# Minibinder variants against an Iodobacter ciconiae monooxygenase

The target was an antibiotic biosynthesis monooxygenase from Iodobacter ciconiae. Its binding site combined a largely hydrophobic strand surface with a neighboring helical edge rich in polar side chains.

Target sequence: MVGPVSPPPSNSNKHRPHTMSMYIFATLESLPHTVEEVRAVLRNMAVSSRQEPGCLHYQLLQSAEQPTLLHVFEEYKDAESISAHQASPHYQNYRQIISDKLARQPSVTIMTSLLTDRSGH

Starting binder sequence: MELLTPAQRRRIEREAREYAESGKDDLRALLDLVRRKFRRVIDQYTDPEEREEFIQQLNETAVVVHVKYVGAV

The 73-residue binder met this site through its second and third helices and nearby loops. Each variant was built on the current lead and compared with it. All structures were predicted, and every binding outcome was computed from them, not measured.

## 1. D25E and L27V

Together, D25E and L27V were predicted to impair binding. The longer acid at binder position 25 kept the salt bridge to target R95, while valine exchanged leucine's contact with target I82 for Q86. Poorer hydrophobic coverage may have contributed, though neither mutation was tested alone.

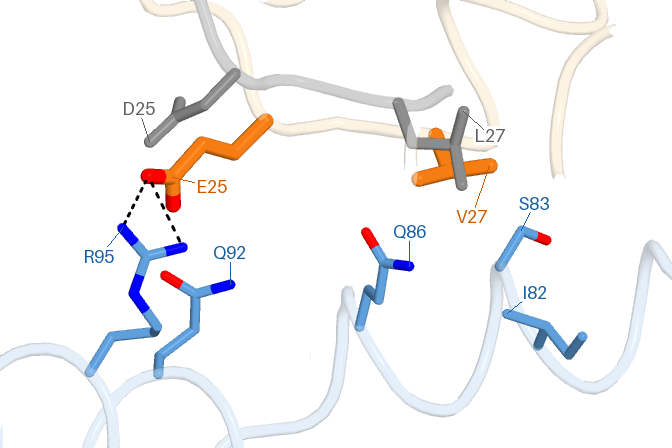
L27V and D25E near target I82, S83, Q86 and R95, with old side chains gray, new ones orange and target residues blue. In every panel, a dashed line is a polar contact in that particular model; a bond that most other predictions lack is treated as absent in the text.

## 2. L27I and E60N

L27I with E60N was predicted to impair binding severely. Binder L27 had rested against target I82 and S83, and binder E60 against target M22. The variant could not be placed reliably on the target, leaving no new contacts to interpret.

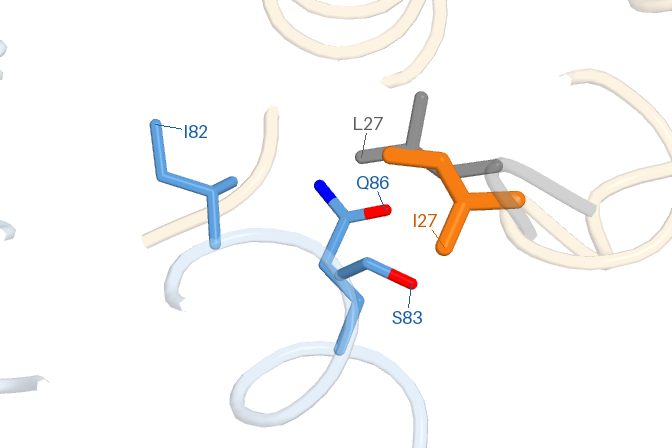
L27I beside target I82, S83 and Q86.

## 3. E60R

E60R alone was predicted to improve binding and became the current lead. Glutamate in the binder's third helix had contacted target M22, and arginine reached M20 as well. Its longer aliphatic stem probably suited these flexible, nonpolar methionines.

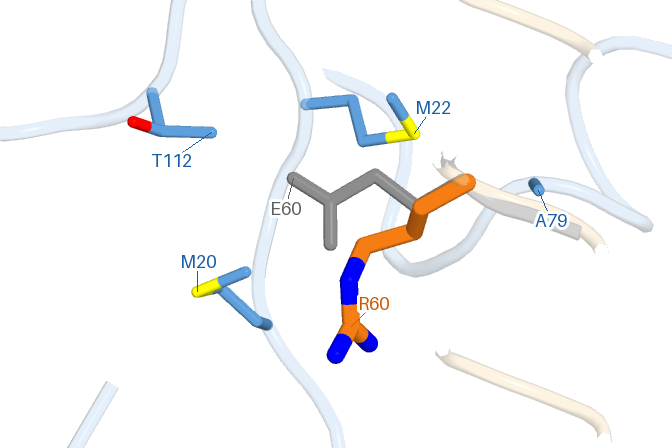
E60R with target M20, M22, A79 and T112.

## 4. K68Q and A72V

K68Q and A72V left predicted binding about the same. Binder position 68 gained contact with target I110, and loop position 72 went from grazing several residues to leaning on target Y91. Binder V67 lost target V108, perhaps offsetting the gains. Neither mutation was kept.

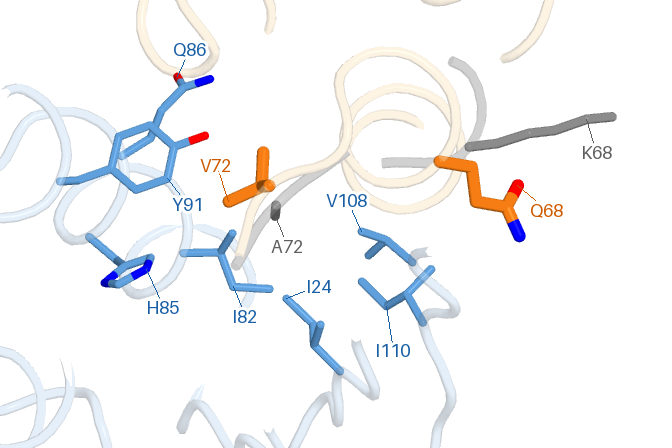
A72V and K68Q among target I24, Y91, V108 and I110.

## 5. A20M and A72V

Pairing A20M with A72V also made little difference to predicted binding. Position 20, in the binder's first helix, stayed off the target. The new valine now met target I24 instead of Y91, suggesting that it had no single preferred seat. The lead stood.

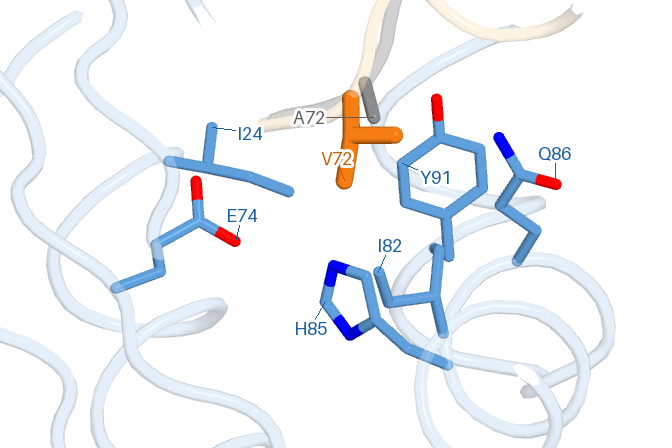
A72V near target I24, Q86 and Y91.

## 6. R28K and V64S

Predicted binding was essentially unchanged by R28K with V64S, and the pair was dropped. Where binder R28 had only brushed the target helix, lysine made a backbone hydrogen bond to target S83. Serine retained valine's contact with target I110, although the binder sat somewhat differently.

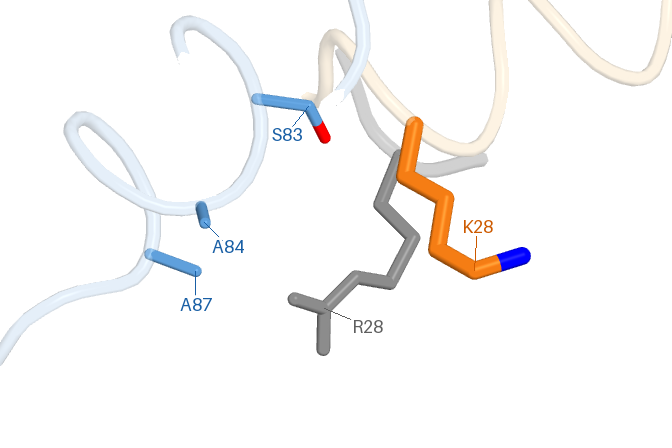
R28K beside target S83, A84 and A87.

## 7. L31F and R60E

L31F and the reversion R60E were predicted to impair binding. Phenylalanine in the second helix pressed against target A79, E80 and S83, more than leucine had, but glutamate gave up target M20. The binder moved, losing its H66 hydrogen bond to target Q86 and its V67 contacts with target V108 and I110. Undoing E60R probably explained part of the decline.

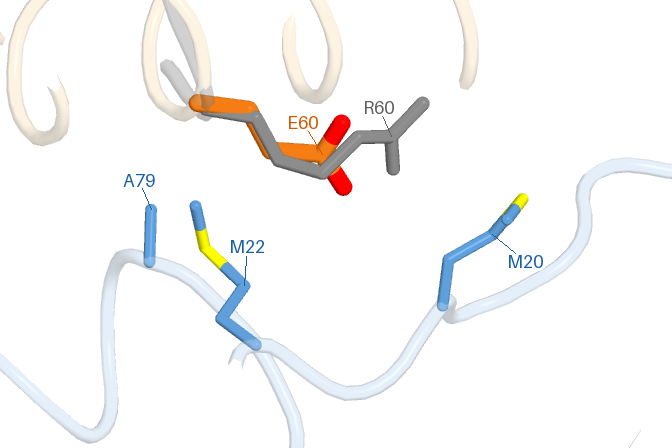
R60E near target M20, M22 and A79, with the old binder overlaid on the new pose.

## 8. R28Q and N59S

R28Q with N59S was predicted to improve binding, and both entered the current lead. Glutamine hydrogen-bonded to target S83 through backbone and side chain, an amide being a natural partner for a hydroxyl. Serine surrendered binder N59's hydrogen bond to target E80. The contacts pointed toward Q28, but the pair could not separate the effects.

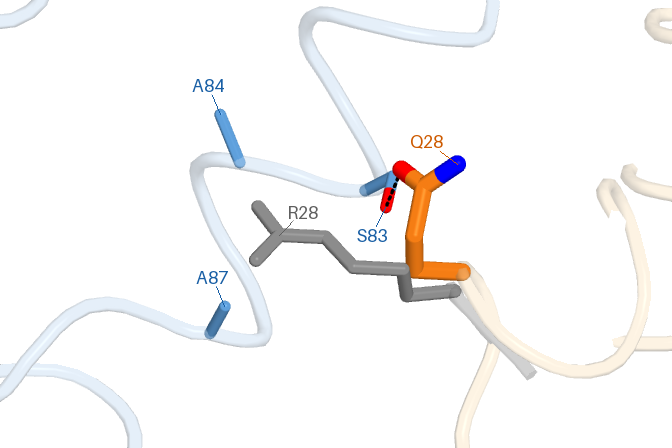
R28Q beside target S83, A84 and A87.

## 9. V63M

On its own, V63M was predicted to impair binding. Methionine in the third helix kept valine's contacts with target M22, A79 and I82 and added I110, yet binder D25 lost its salt bridge to target R95. Extra bulk here may have strained the fit elsewhere.

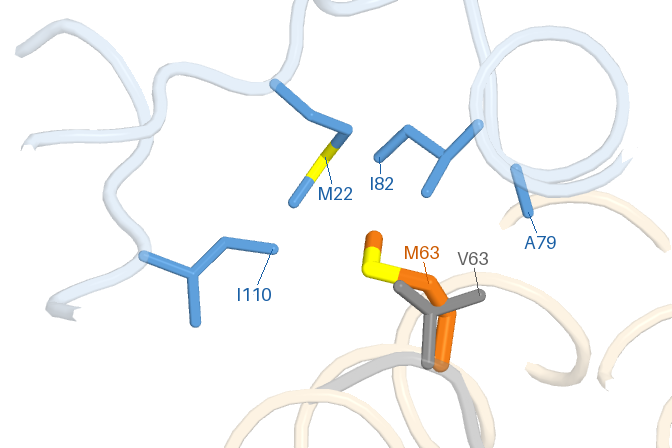
V63M among target M22, A79, I82 and I110.

## 10. E52T and R60M

The prediction for E52T with R60M was impaired binding. Threonine merely skimmed target H18, which glutamate had not reached. Methionine kept target M22 but traded M20 for I110 and T112. Binder V63 slipped off target M22 and I82, and the salt bridge to target R95 disappeared. Hydrophobicity alone seemed no substitute for arginine's reach.

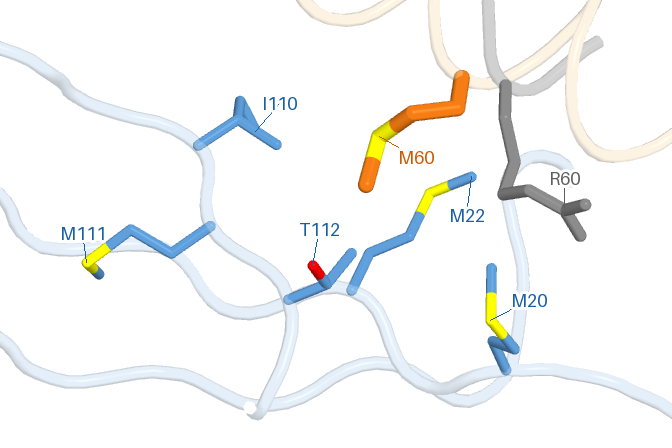
R60M with target M20, M22, I110 and T112.

## 11. L4I and V63A

L4I and V63A were predicted to improve binding and were carried forward. Binder position 4 remained away from the interface. Alanine retained target M22 and A79 while releasing I82, and binder L31 settled against target A79 and E80. Given the V63M result, a smaller side chain plausibly eased the fit, although L4I could not be excluded.

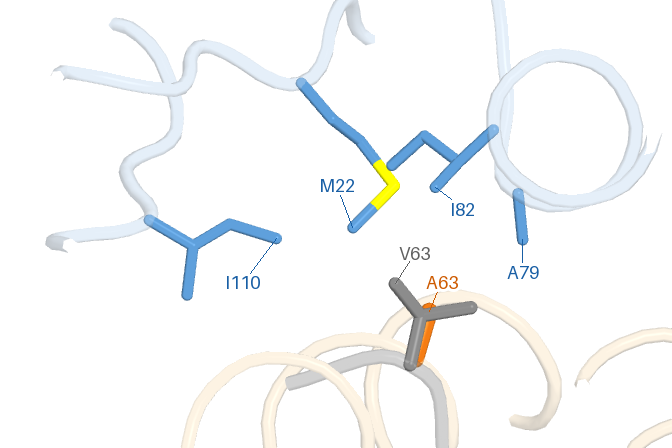
V63A among target M22, A79, I82 and I110.

## 12. R60E and V67T

Combining R60E with V67T was predicted to impair binding. Glutamate again lost target M20. Threonine kept target I110, left V108 and hydrogen-bonded to Q86, while binder H66 and G71 lost their bonds to that glutamine. The hydroxyl may have competed with them, but the reversion confounded the result.

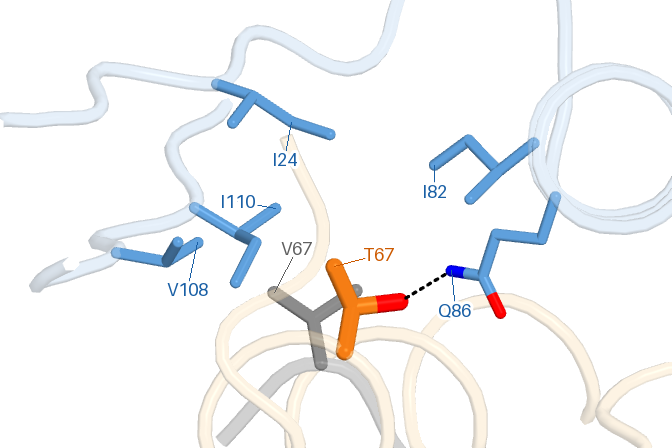
V67T near target Q86, V108 and I110.

## 13. E49D and V67I

Binding was predicted to suffer with E49D and V67I. Neither acid at binder position 49 engaged the target. Isoleucine kept target I110 but contacted I82 in place of V108. Like threonine, it failed to reproduce valine's fit on the strand, making it the likelier cause.

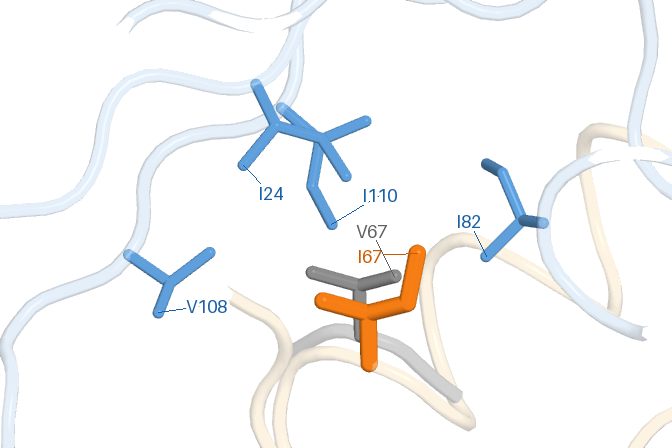
V67I among target I24, I82, V108 and I110.

## 14. E49T and S59Q

E49T plus S59Q was predicted to impair binding. Threonine gained contact with target P17, while glutamine, like serine, only grazed target A79 and E80. Binder R35 lost its salt bridge to target E80, binder A63 left target M22, and binder G71 lost its bond to target Q86. The longer side chain at 59 may have disturbed its neighbors.

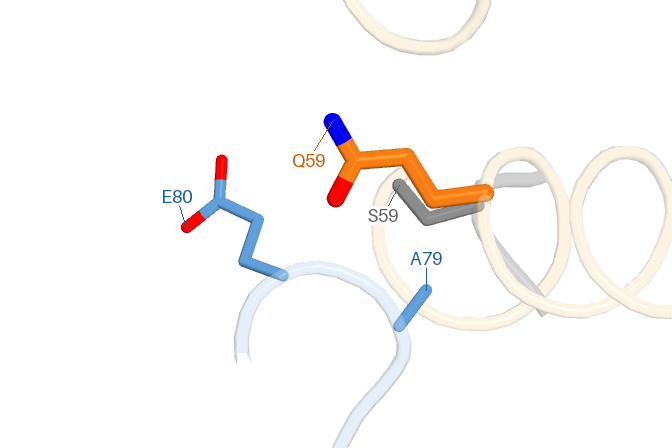
S59Q beside target A79 and E80.

## 15. E49A

E49A had no appreciable effect on predicted binding and was not adopted. Neither side chain held a lasting contact with the target, so this charge in the binder's third helix appeared dispensable.

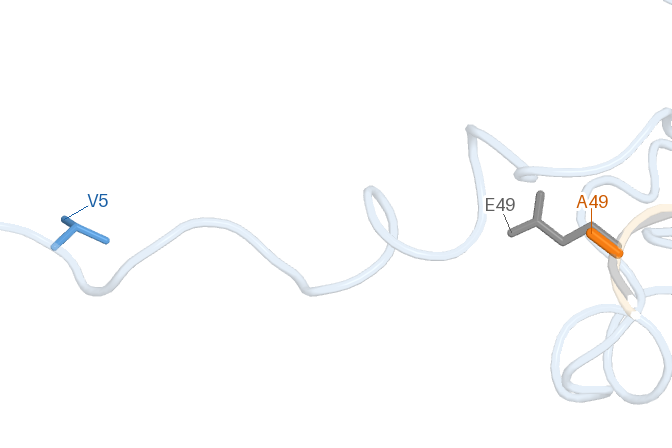
E49A with target V5.

## 16. E53S and G71S

Together, E53S and G71S were predicted to impair binding. Binder position 53 lost a faint contact with target H18. Serine at loop position 71 hydrogen-bonded to target Q105 and the P106 backbone, but glycine's backbone bond to target Q86 vanished. The added side chain may have redirected the loop.

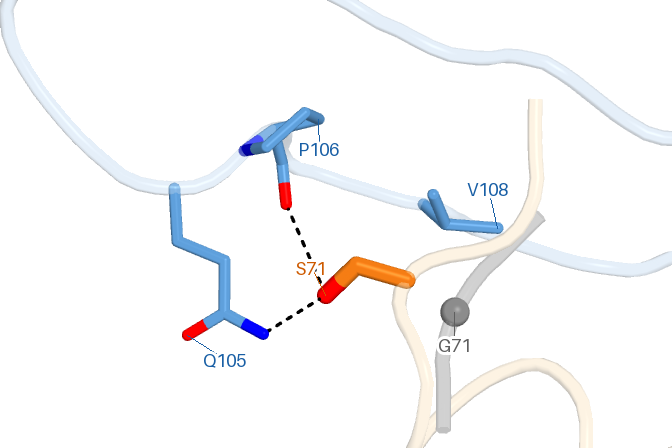
G71S near target Q105, P106 and V108.

## 17. Q28S

The single mutation Q28S was predicted to impair binding. Serine preserved the backbone hydrogen bond to target S83 but lost the side-chain one, probably for lack of reach. This supported a role for glutamine's amide, since lysine, also limited to the backbone bond, had brought no evident gain.

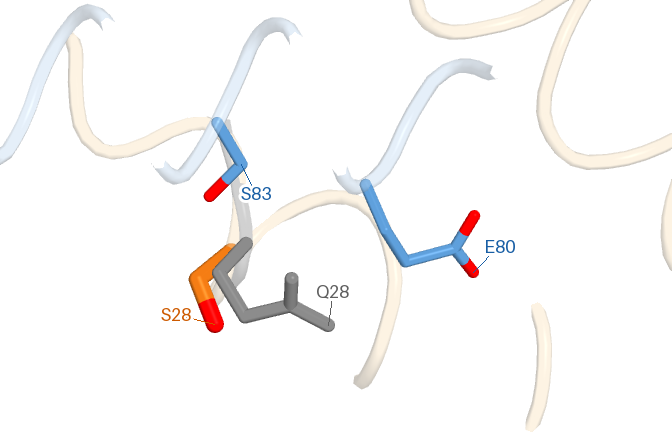
Q28S beside target E80 and S83.

## 18. D26N and Q56A

With D26N and Q56A, predicted binding held roughly steady, and the lead was retained. Binder loop position 26 stayed clear of the target. Alanine removed binder Q56's marginal contacts with target D78 and E80, which apparently contributed little.

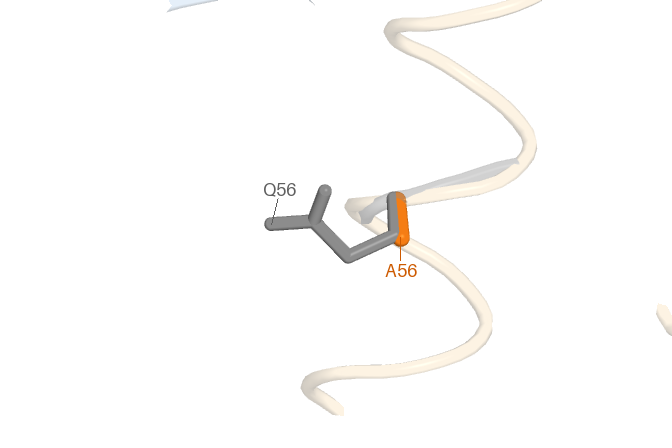
Q56A, with the old binder overlaid on the new pose and no target residue close enough to draw.

## 19. E15L and E49D

E15L and E49D produced no clear change in predicted binding and were not kept. Neither binder position engaged the target before or after. The tolerance of E49D here further implicated V67I in variant 13.

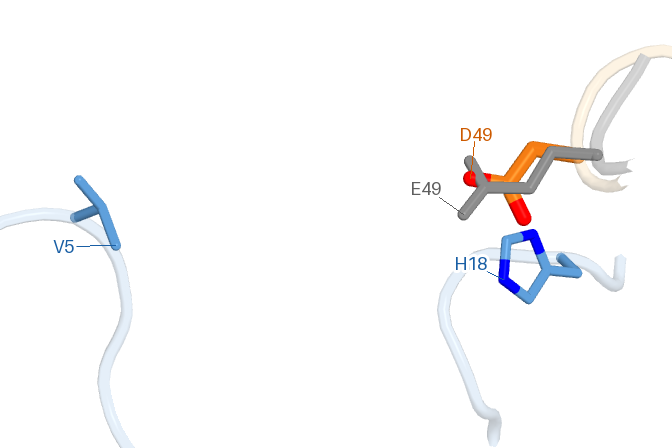
E49D with target V5 and H18.

## The final design and what the predictions favored

Variant 11 was the best overall, carrying L4I, R28Q, N59S, E60R and V63A. It was predicted to bind far better than the starting design, with a confidently modelled interface.

Final binder sequence: MELITPAQRRRIEREAREYAESGKDDLQALLDLVRRKFRRVIDQYTDPEEREEFIQQLSRTAAVVHVKYVGAV

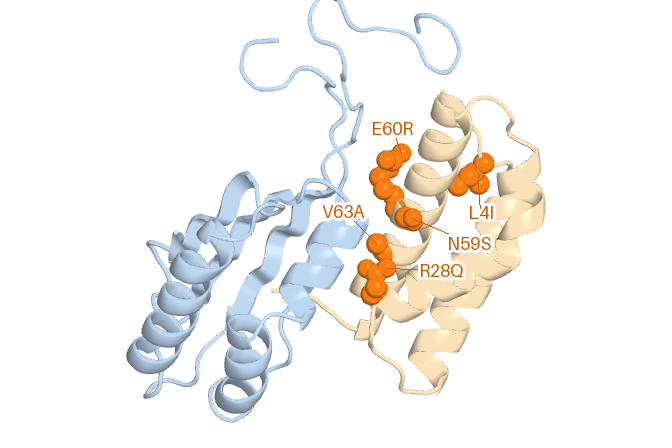
The final complex, with the target pale blue, the binder pale orange and side chains that differ from the start as orange spheres.

Along the target's hydrophobic surface, the predictions favored fit over bulk: a long arginine at binder position 60 across target M20 and M22, a small alanine at 63 against target M22 and A79, and valine at 67 over target V108 and I110. Binder V64 also met target I110, while binder V73 lay against target L28, Y94 and P106.

Along the helical edge, they favored glutamine at binder position 28 for target S83 and leucine at 27 against target I82, with binder L31 covering target A79 and E80. Salt bridges joined binder D25 to target R95 and binder R35 to target E80, and binder H66 and the G71 backbone hydrogen-bonded to target Q86.

The clearest things to avoid were methionine at binder position 63 and serine at 28. Replacing binder L27, R60, V67 or G71, or putting glutamine at 59, also looked unfavorable, though those mutations came in pairs. New contacts generally did not help predicted binding when they came at the cost of the established salt bridges and hydrogen bonds.